# Design review: a nanobody against an XRE-family regulator

The target is a DNA-binding transcriptional regulator from Nocardiaceae with an XRE-family helix-turn-helix domain. Its binding site spans helices and adjoining loops, mixing hydrophobic side chains, acidic groups and exposed backbone.

Target sequence: MHTTVRTHTLARMSKAPEIKIHHRMRIAREEAGFEQGQLAELVGVSRNTISAAEKGRTAPRRILINAWAVACDVPVDWLITGETQT

Starting nanobody: QVQLQESGGGSVQPGGSLTLSCAASGYTFSSYGAGWFRQAPGKENEGVAAISRSGVSTTYADSVKGRFTISRDNAKDTVYLRMNSLKPEDTAIYYCASRGFSFFTGRVNSYWGQGTQVTVSS

This is the structural model for those sequences.
Amino acid sequence: MHTTVRTHTLARMSKAPEIKIHHRMRIAREEAGFEQGQLAELVGVSRNTISAAEKGRTAPRRILINAWAVACDVPVDWLITGETQT
Amino acid sequence: QVQLQESGGGSVQPGGSLTLSCAASGYTFSSYGAGWFRQAPGKENEGVAAISRSGVSTTYADSVKGRFTISRDNAKDTVYLRMNSLKPEDTAIYYCASRGFSFFTGRVNSYWGQGTQVTVSS
């Protein structure tokens, strides 16, 4: 019983959904403790711009990514790729 | 209460270098980001550089990228702007800001210093 179930479970878990930049942007804002309006003020854009970027409806330009990372105190490379380099 | 004191400005020839300092007091400096902004006569504030509270992340205006470096020393409650390869268009009053600033607009809402003049001319 145990061996067969374990083998099928491992095969099904070979691919997890990719976490994308818009997911990390939301995580960064929430971990920094900002509401969308607060981050919008710090970054200097509209709240709608923040919302659209977090929903993946727009591809953020590099200047928005950089400002987001500074405001939320996260490494820019992690925001872009999900990886950190020291 | 909250005070930000800029220093290090002056006159320099094109190609020269200056380092600005900003000493913060009256609040927990290490809990907030910091930035440098500048205003030339008759123009609006321009964001120059910003640094996150831990220093892990920085950003720069395109006009200064590669020439200016922002850094901070949280043990000394100080943020710095090292300016190399200065150009006449860098002439402005430079302001340090923390808490309540917006990088894109150069707007400073709550806490900013009185500024230090940087003049770049032949």

All structures and outcomes here come from computation, not experiment. Numbering is sequential along each chain and follows no antibody scheme.

Initially, the binder's CDR2 loop surrounds target Asp73 and lies against target Ala69 and Val70, while CDR3 reaches the region around target Gly44. Each round mutates the current lead, meaning the best design so far.

## Round 1: Ser57Thr

Ser57 in CDR2 rests against target Ala69 and Val70 and hydrogen-bonds to the target's Val74 backbone. For the Ser57Thr variant, we'd expect weaker binding than the starting design's. Threonine keeps those contacts, but binder Val56 loses target Pro75, so the added methyl may nudge the loop.

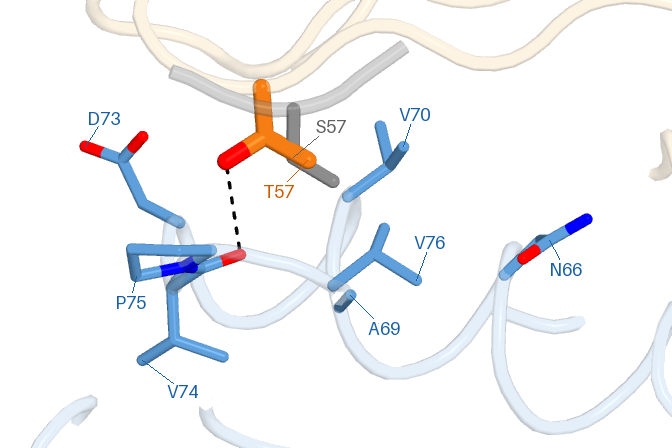
Ser57Thr near target Ala69, Val70 and Val74, with the old side chain gray, the new one orange and target residues blue. Throughout, dashed lines are the polar contacts of just the one model drawn; the discussion ignores those that don't recur across predictions.

## Round 2: Ala50Leu + Asn109Gln

Ala50 in CDR2 grazes target Val70, and Asn109 in CDR3 grazes target Glu41. With both mutations, predicted affinity decreases sharply. The variant has no reliable binding pose. Leucine may crowd target Val70, though neither mutation is tested alone.

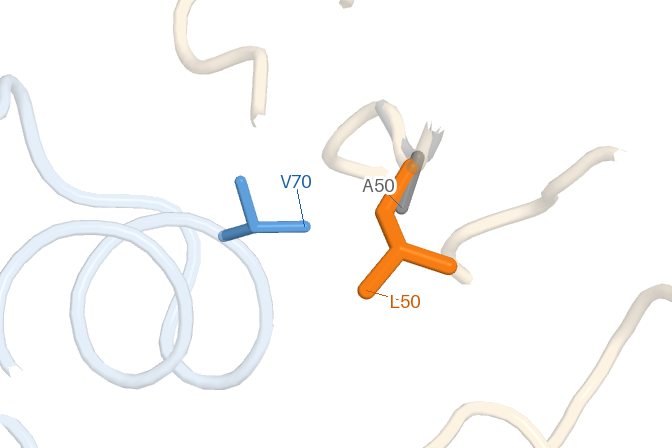
Ala50Leu overlaid on the earlier pose, beside target Val70.

## Round 3: Phe103Arg

Phe103 in CDR3 lightly brushes target Leu42 and Val43. The sequence containing Phe103Arg is predicted to bind far more loosely. The binder cannot be placed with confidence, and such light contacts do little to explain the loss.

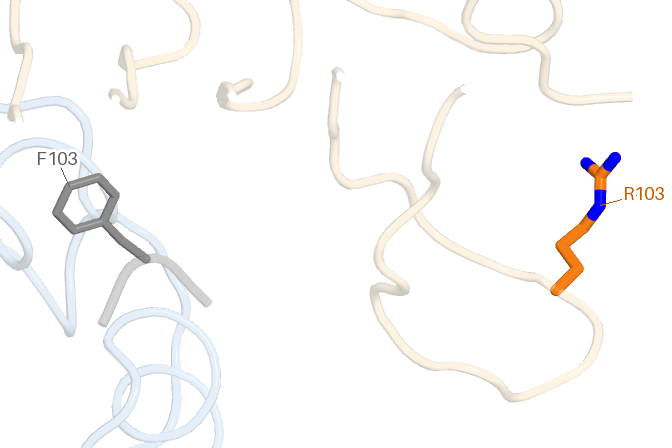
Phe103Arg overlaid on the earlier pose, with no target residue close enough to draw.

## Round 4: Arg53Asn + Phe101Ile

Arg53 in CDR2 forms a salt bridge with target Asp73, while Phe101 in CDR3 skims target Glu41 and Leu42. With this pair, modelled affinity falls.

Asn53 hydrogen-bonds to target Asp73 through its backbone. Ile101 makes a backbone hydrogen bond with target Leu42 and meets target Ala67 and Val70, as neighboring CDR3 contacts rearrange. These gains may not repay the lost salt bridge. The starting design remains the current lead.

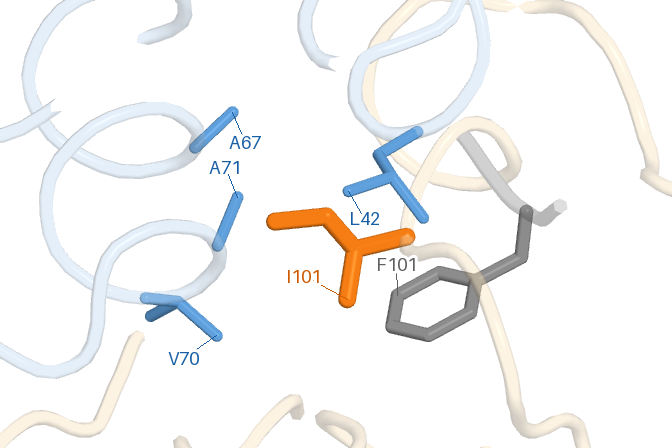
Phe101Ile near target Leu42, Ala67 and Val70, with the old binder overlaid on the new pose.

## Round 5: Gly33Ser + Ser57Thr

Gly33 in CDR1 has no stable contact, while Ser57 touches target Ala69, Val70 and Val74. When both mutations are introduced, predicted binding improves, and the variant becomes the current lead.

Ser33 only grazes target Val70, but the pose shifts. Binder Arg99 gains hydrogen bonds to the backbone of target Glu41 and Leu42, and binder Arg53 to that of target Ala71. Thr57 keeps the bond to target Val74, while binder Ser102 and Phe104 give up contacts. Since Ser57Thr alone is unfavorable, Gly33Ser makes the difference, perhaps by reseating the loops.

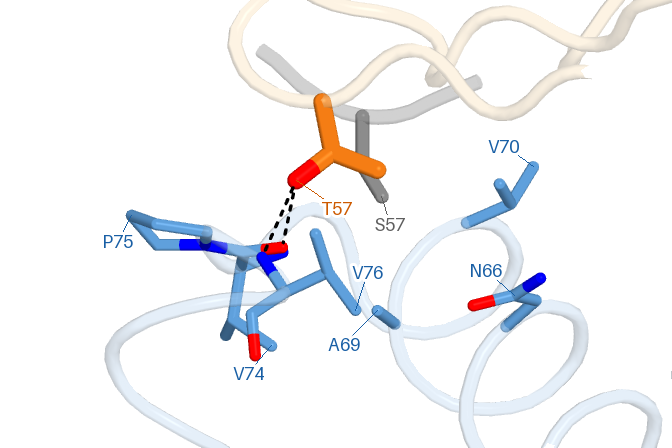
Ser57Thr among target Ala69, Val70, Val74 and Pro75.

## Round 6: Val56Gly + Thr57Asn

Val56 in CDR2 lies along target Asp73, Val74 and Pro75, and Thr57 holds target Ala69 and the Val74 backbone. The pair is predicted to make the nanobody bind much worse.

Gly56 makes no lasting contact. Asn57 hydrogen-bonds to target Asp73 and touches target Val74, but drops the backbone bond. Losing that anchor along with the valine's packing may loosen CDR2.

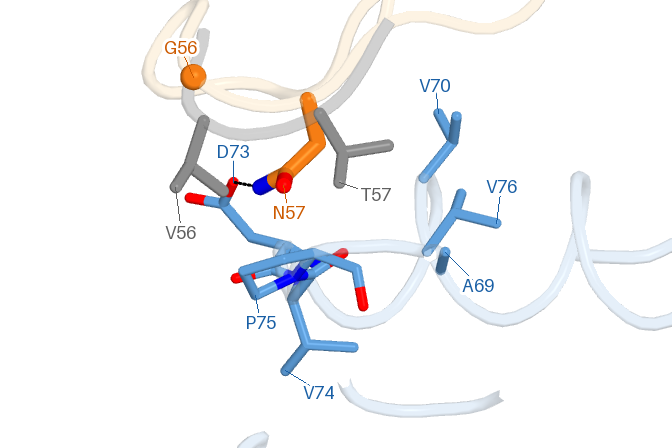
Val56Gly and Thr57Asn beside target Asp73, Val74 and Pro75.

## Round 7: Ser52Tyr + Phe101Ser

Ser52 in CDR2 sits against target Val70 and hydrogen-bonds to target Asp73. Phe101 now rests on target Phe34 and Gln38. For this variant, we'd expect much weaker binding than the current lead's. No dependable pose emerges. Tyrosine may not fit the serine's space, and Ser101 would give up aromatic packing.

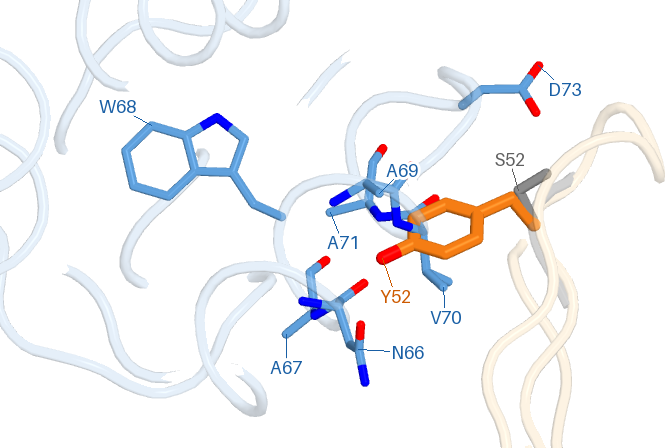
Ser52Tyr overlaid on the earlier pose, near target Val70 and Asp73.

## Round 8: Phe103Arg

In the current lead, Phe103 has no persistent target contact. With Phe103Arg on this binder, predicted affinity increases, and the mutation is carried forward.

Arg103 has no steady partner either, so contacts do not explain the gain. The same mutation is strongly unfavorable in round 3, which suggests that the intervening pose shift changes what this position tolerates.

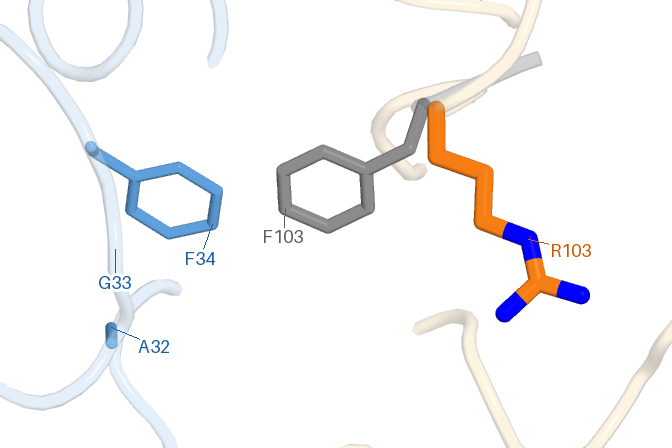
Phe103Arg with target Ala32, Gly33 and Phe34.

## Round 9: Ser54Asp + Thr57Arg

Ser54 in CDR2 hydrogen-bonds to target Asp73 through both side chain and backbone. Thr57 contacts target Ala69, Val70 and Val74. The sequence containing both mutations is predicted to bind far more loosely. Its pose is unresolved, leaving charge repulsion at position 54 and bulk at 57 as possible causes.

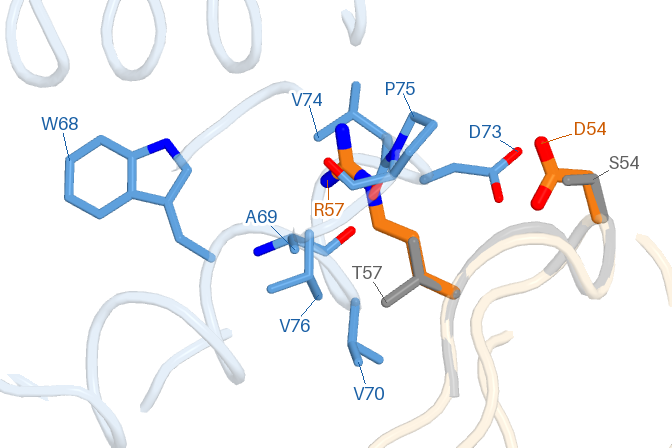
Ser54Asp and Thr57Arg overlaid on the earlier pose, near target Ala69, Asp73 and Val74.

## Round 10: Val108Arg

Val108 in CDR3 nestles against target Glu41 and Leu42. With Val108Arg, computed affinity falls steeply.

Arg108 finds no stable contact, despite the glutamate available to its predecessor. The pose shifts, and binder Arg99 loses both bonds to the target backbone. The compact valine probably helps seat CDR3 so that those bonds can form.

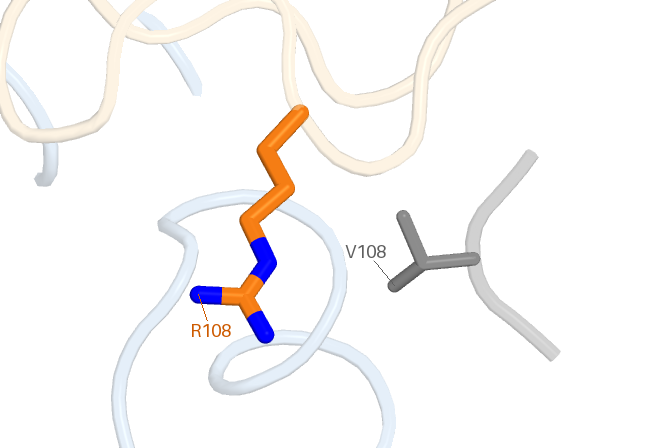
Val108Arg with the old binder overlaid on the new pose and no target residue close enough to draw.

## Round 11: Arg53Val + Arg99Lys

Arg53 pairs with target Asp73, and Arg99 in CDR3 bonds to the backbone of target Glu41 and Leu42. When these mutations enter the current lead, predicted binding is greatly weakened. No convincing complex results. Valine cannot form a salt bridge, and lysine lacks arginine's spread of hydrogen-bond donors, so both loops may lose their hold.

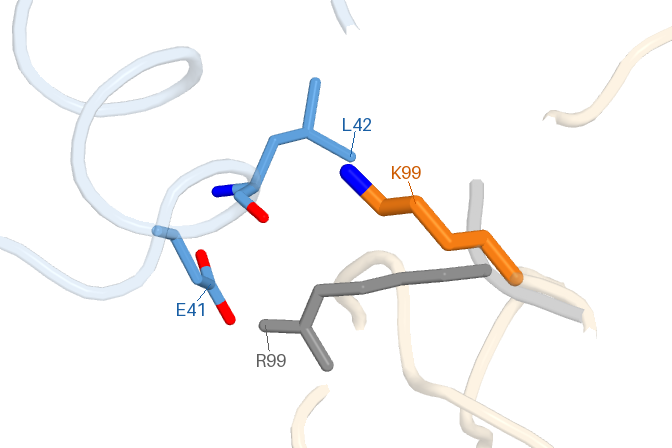
Arg99Lys overlaid on the earlier pose, beside target Glu41 and Leu42.

## Round 12: Ser54Asp + Phe101Val

Ser54 bonds to target Asp73, and Phe101 leans on target Phe34 and Gln38. The pair is predicted to make little difference to binding, so the current lead stays.

Asp54 puts a like charge beside target Asp73, and binder Ser52 loses its hydrogen bond there. Val101 keeps both partners and adds target Leu42, while binder Arg53 gains contacts, so gains may offset losses. Tolerance of Asp54 here casts suspicion on Thr57Arg in round 9.

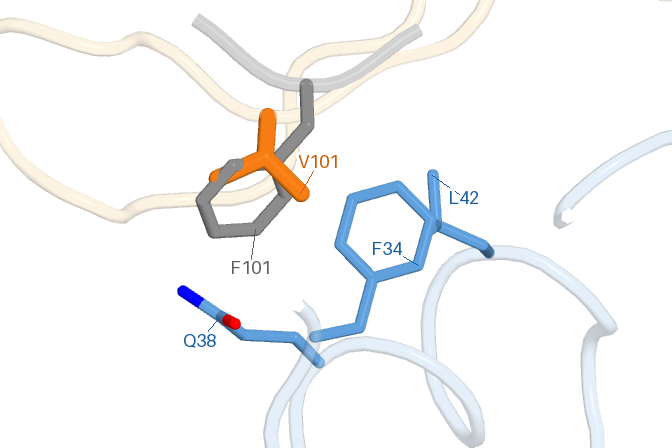
Phe101Val with target Phe34, Gln38 and Leu42.

## Round 13: Val56Gly + Thr57Arg

Val56 covers target Asp73 through Pro75, next to Thr57 and its bond to target Val74. For this variant, we'd expect far weaker binding than the current lead's. As with the other Arg57 variant, no trustworthy pose appears, suggesting that arginine is too large here.

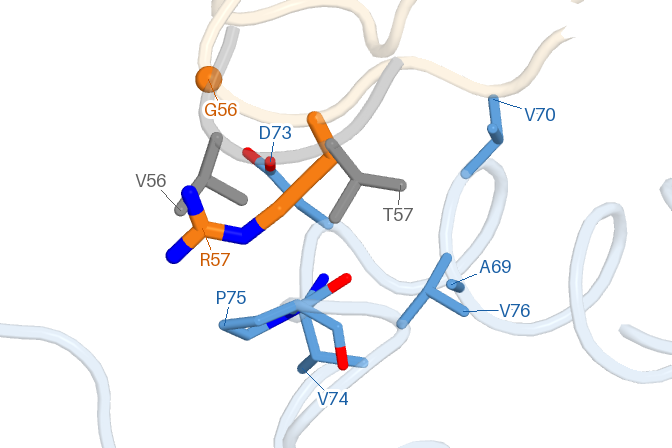
Val56Gly and Thr57Arg near target Ala69, Val74 and Pro75.

## Round 14: Thr57Trp + Val108Tyr

Thr57 sits against target Ala69 and Val70, and Val108 against target Glu41 and Leu42. With both replaced, predicted affinity decreases sharply. The binder's placement is uncertain. Either aromatic ring could overfill a space suited to a small branched residue.

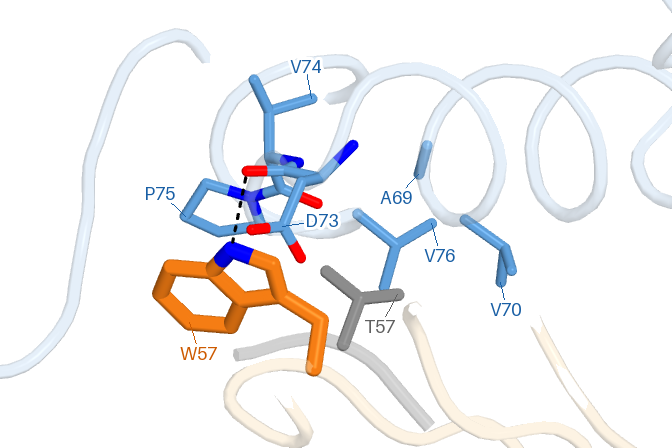
Thr57Trp near target Ala69, Val70 and Val74.

## Round 15: Val56Phe + Arg99Lys

Val56 touches target Asp73 through Pro75, while Arg99 holds the backbone of target Glu41 and Leu42. The sequence containing this pair binds much more loosely in the prediction.

Phe56 retains only target Pro75. Lys99 touches target Leu42 but makes neither hydrogen bond, and binder Arg53 loses its salt bridge. Both Lys99 variants fare badly, consistent with a need for arginine, although neither isolates it.

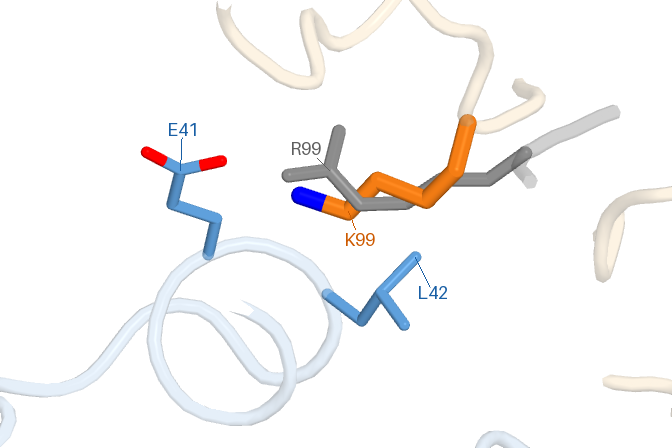
Arg99Lys beside target Glu41 and Leu42.

## Round 16: Val56Gly + Asn109Tyr

Val56 lies along target Asp73 through Pro75, whereas Asn109 has no regular partner. These mutations are predicted to make the nanobody bind better, and both join the current lead.

Gly56 just brushes target Asp73, and Tyr109 makes no stable contact. Binder Thr57 gains packing against target Val74, but binder Arg53 loses its salt bridge and framework Lys65 approaches the like-charged target Arg62. The contacts do not clearly explain the gain, and neither mutation can take sole credit. The result does suggest that position 57 drives the losses in rounds 6 and 13.

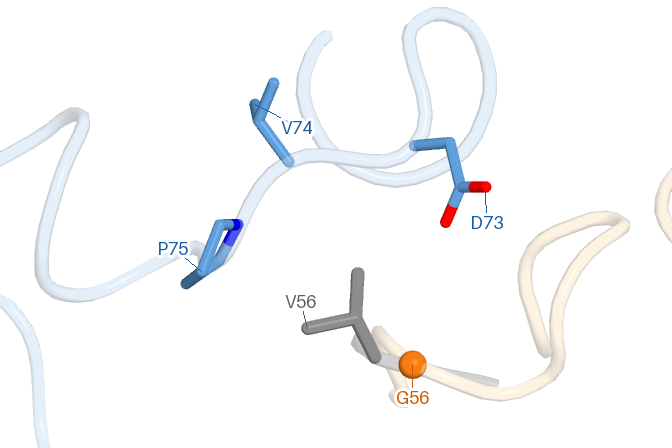
Val56Gly beside target Asp73, Val74 and Pro75.

## Round 17: Arg53Lys

Arg53 now hydrogen-bonds to the backbone of target Ala71 and rests against target Asp73. With Arg53Lys, modelled affinity falls. Lysine keeps the charge but loses the bond and scarcely reaches target Asp73, so arginine's length and hydrogen-bonding geometry probably matter.

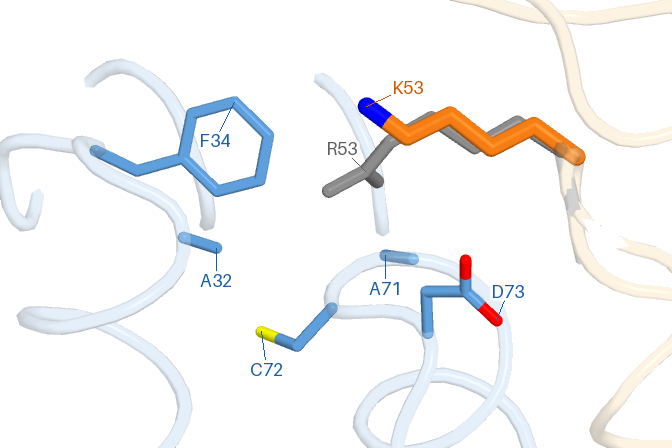
Arg53Lys near target Phe34, Ala71 and Asp73.

## Round 18: Ser54Asn + Thr57Met

Ser54 bonds to target Asp73, and Thr57 fits against target Ala69, Val70 and Val74. When this pair is introduced, predicted binding is greatly weakened. No pose is well supported. Methionine is longer than threonine and lacks its hydroxyl, a plausible cause, though Asn54 may contribute.

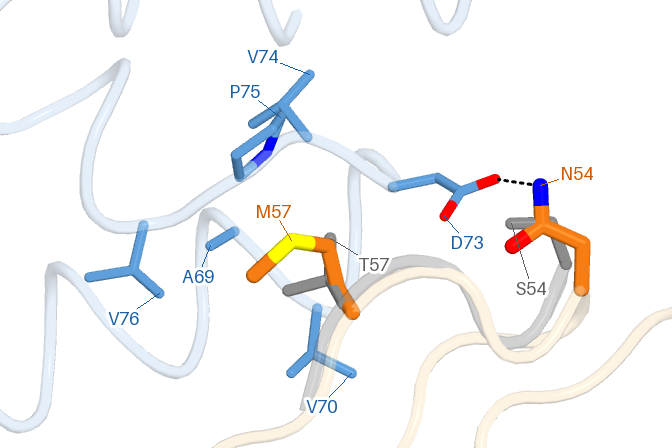
Ser54Asn and Thr57Met near target Ala69, Asp73 and Val74.

## Gly33Ser + Val56Gly + Ser57Thr + Phe103Arg + Asn109Tyr

The best design is the round 16 variant, which also carries the mutations from rounds 5 and 8. It is predicted to bind far better than the starting nanobody, and its interface is modelled with confidence.

Final sequence: QVQLQESGGGSVQPGGSLTLSCAASGYTFSSYSAGWFRQAPGKENEGVAAISRSGGTTTYADSVKGRFTISRDNAKDTVYLRMNSLKPEDTAIYYCASRGFSRFTGRVYSYWGQGTQVTVSS

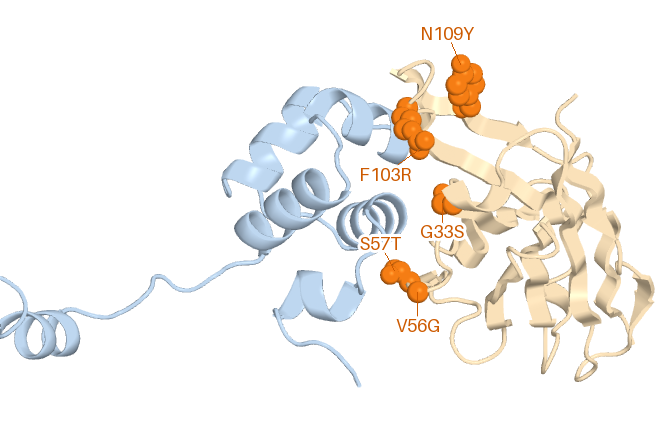
The whole final complex, with the target pale blue, the binder pale orange and side chains that differ from the start as orange spheres.

## What this target wants from a binder

The predictions favor small residues, mostly with hydroxyls, where CDR2 meets the target. Binder Ser52 and Ser54 hydrogen-bond to target Asp73, Thr57 bonds to the target's Val74 backbone, and Ala50 and Thr59 lie against target Val70. Every variant with Asn, Arg, Trp or Met at binder position 57 fares much worse, although each carries a second mutation.

They also favor arginines that reach the target backbone: binder Arg53 at target Ala71, and binder Arg99 at target Glu41 and Leu42. Hydrophobic CDR3 residues complete the interface, with Phe101 on target Phe34 and Gln38 and the compact Val108 on target Glu41 and Leu42. Binder Ser33, Arg103 in the shifted pose, and Gly56 together with Tyr109 are favored despite little direct contact.

On these predictions, the changes to avoid are larger residues at binder position 57, arginine at 108 and lysine at 53. Paired mutations also argue, less directly, against lysine at 99 and bulky side chains at 50 or 52.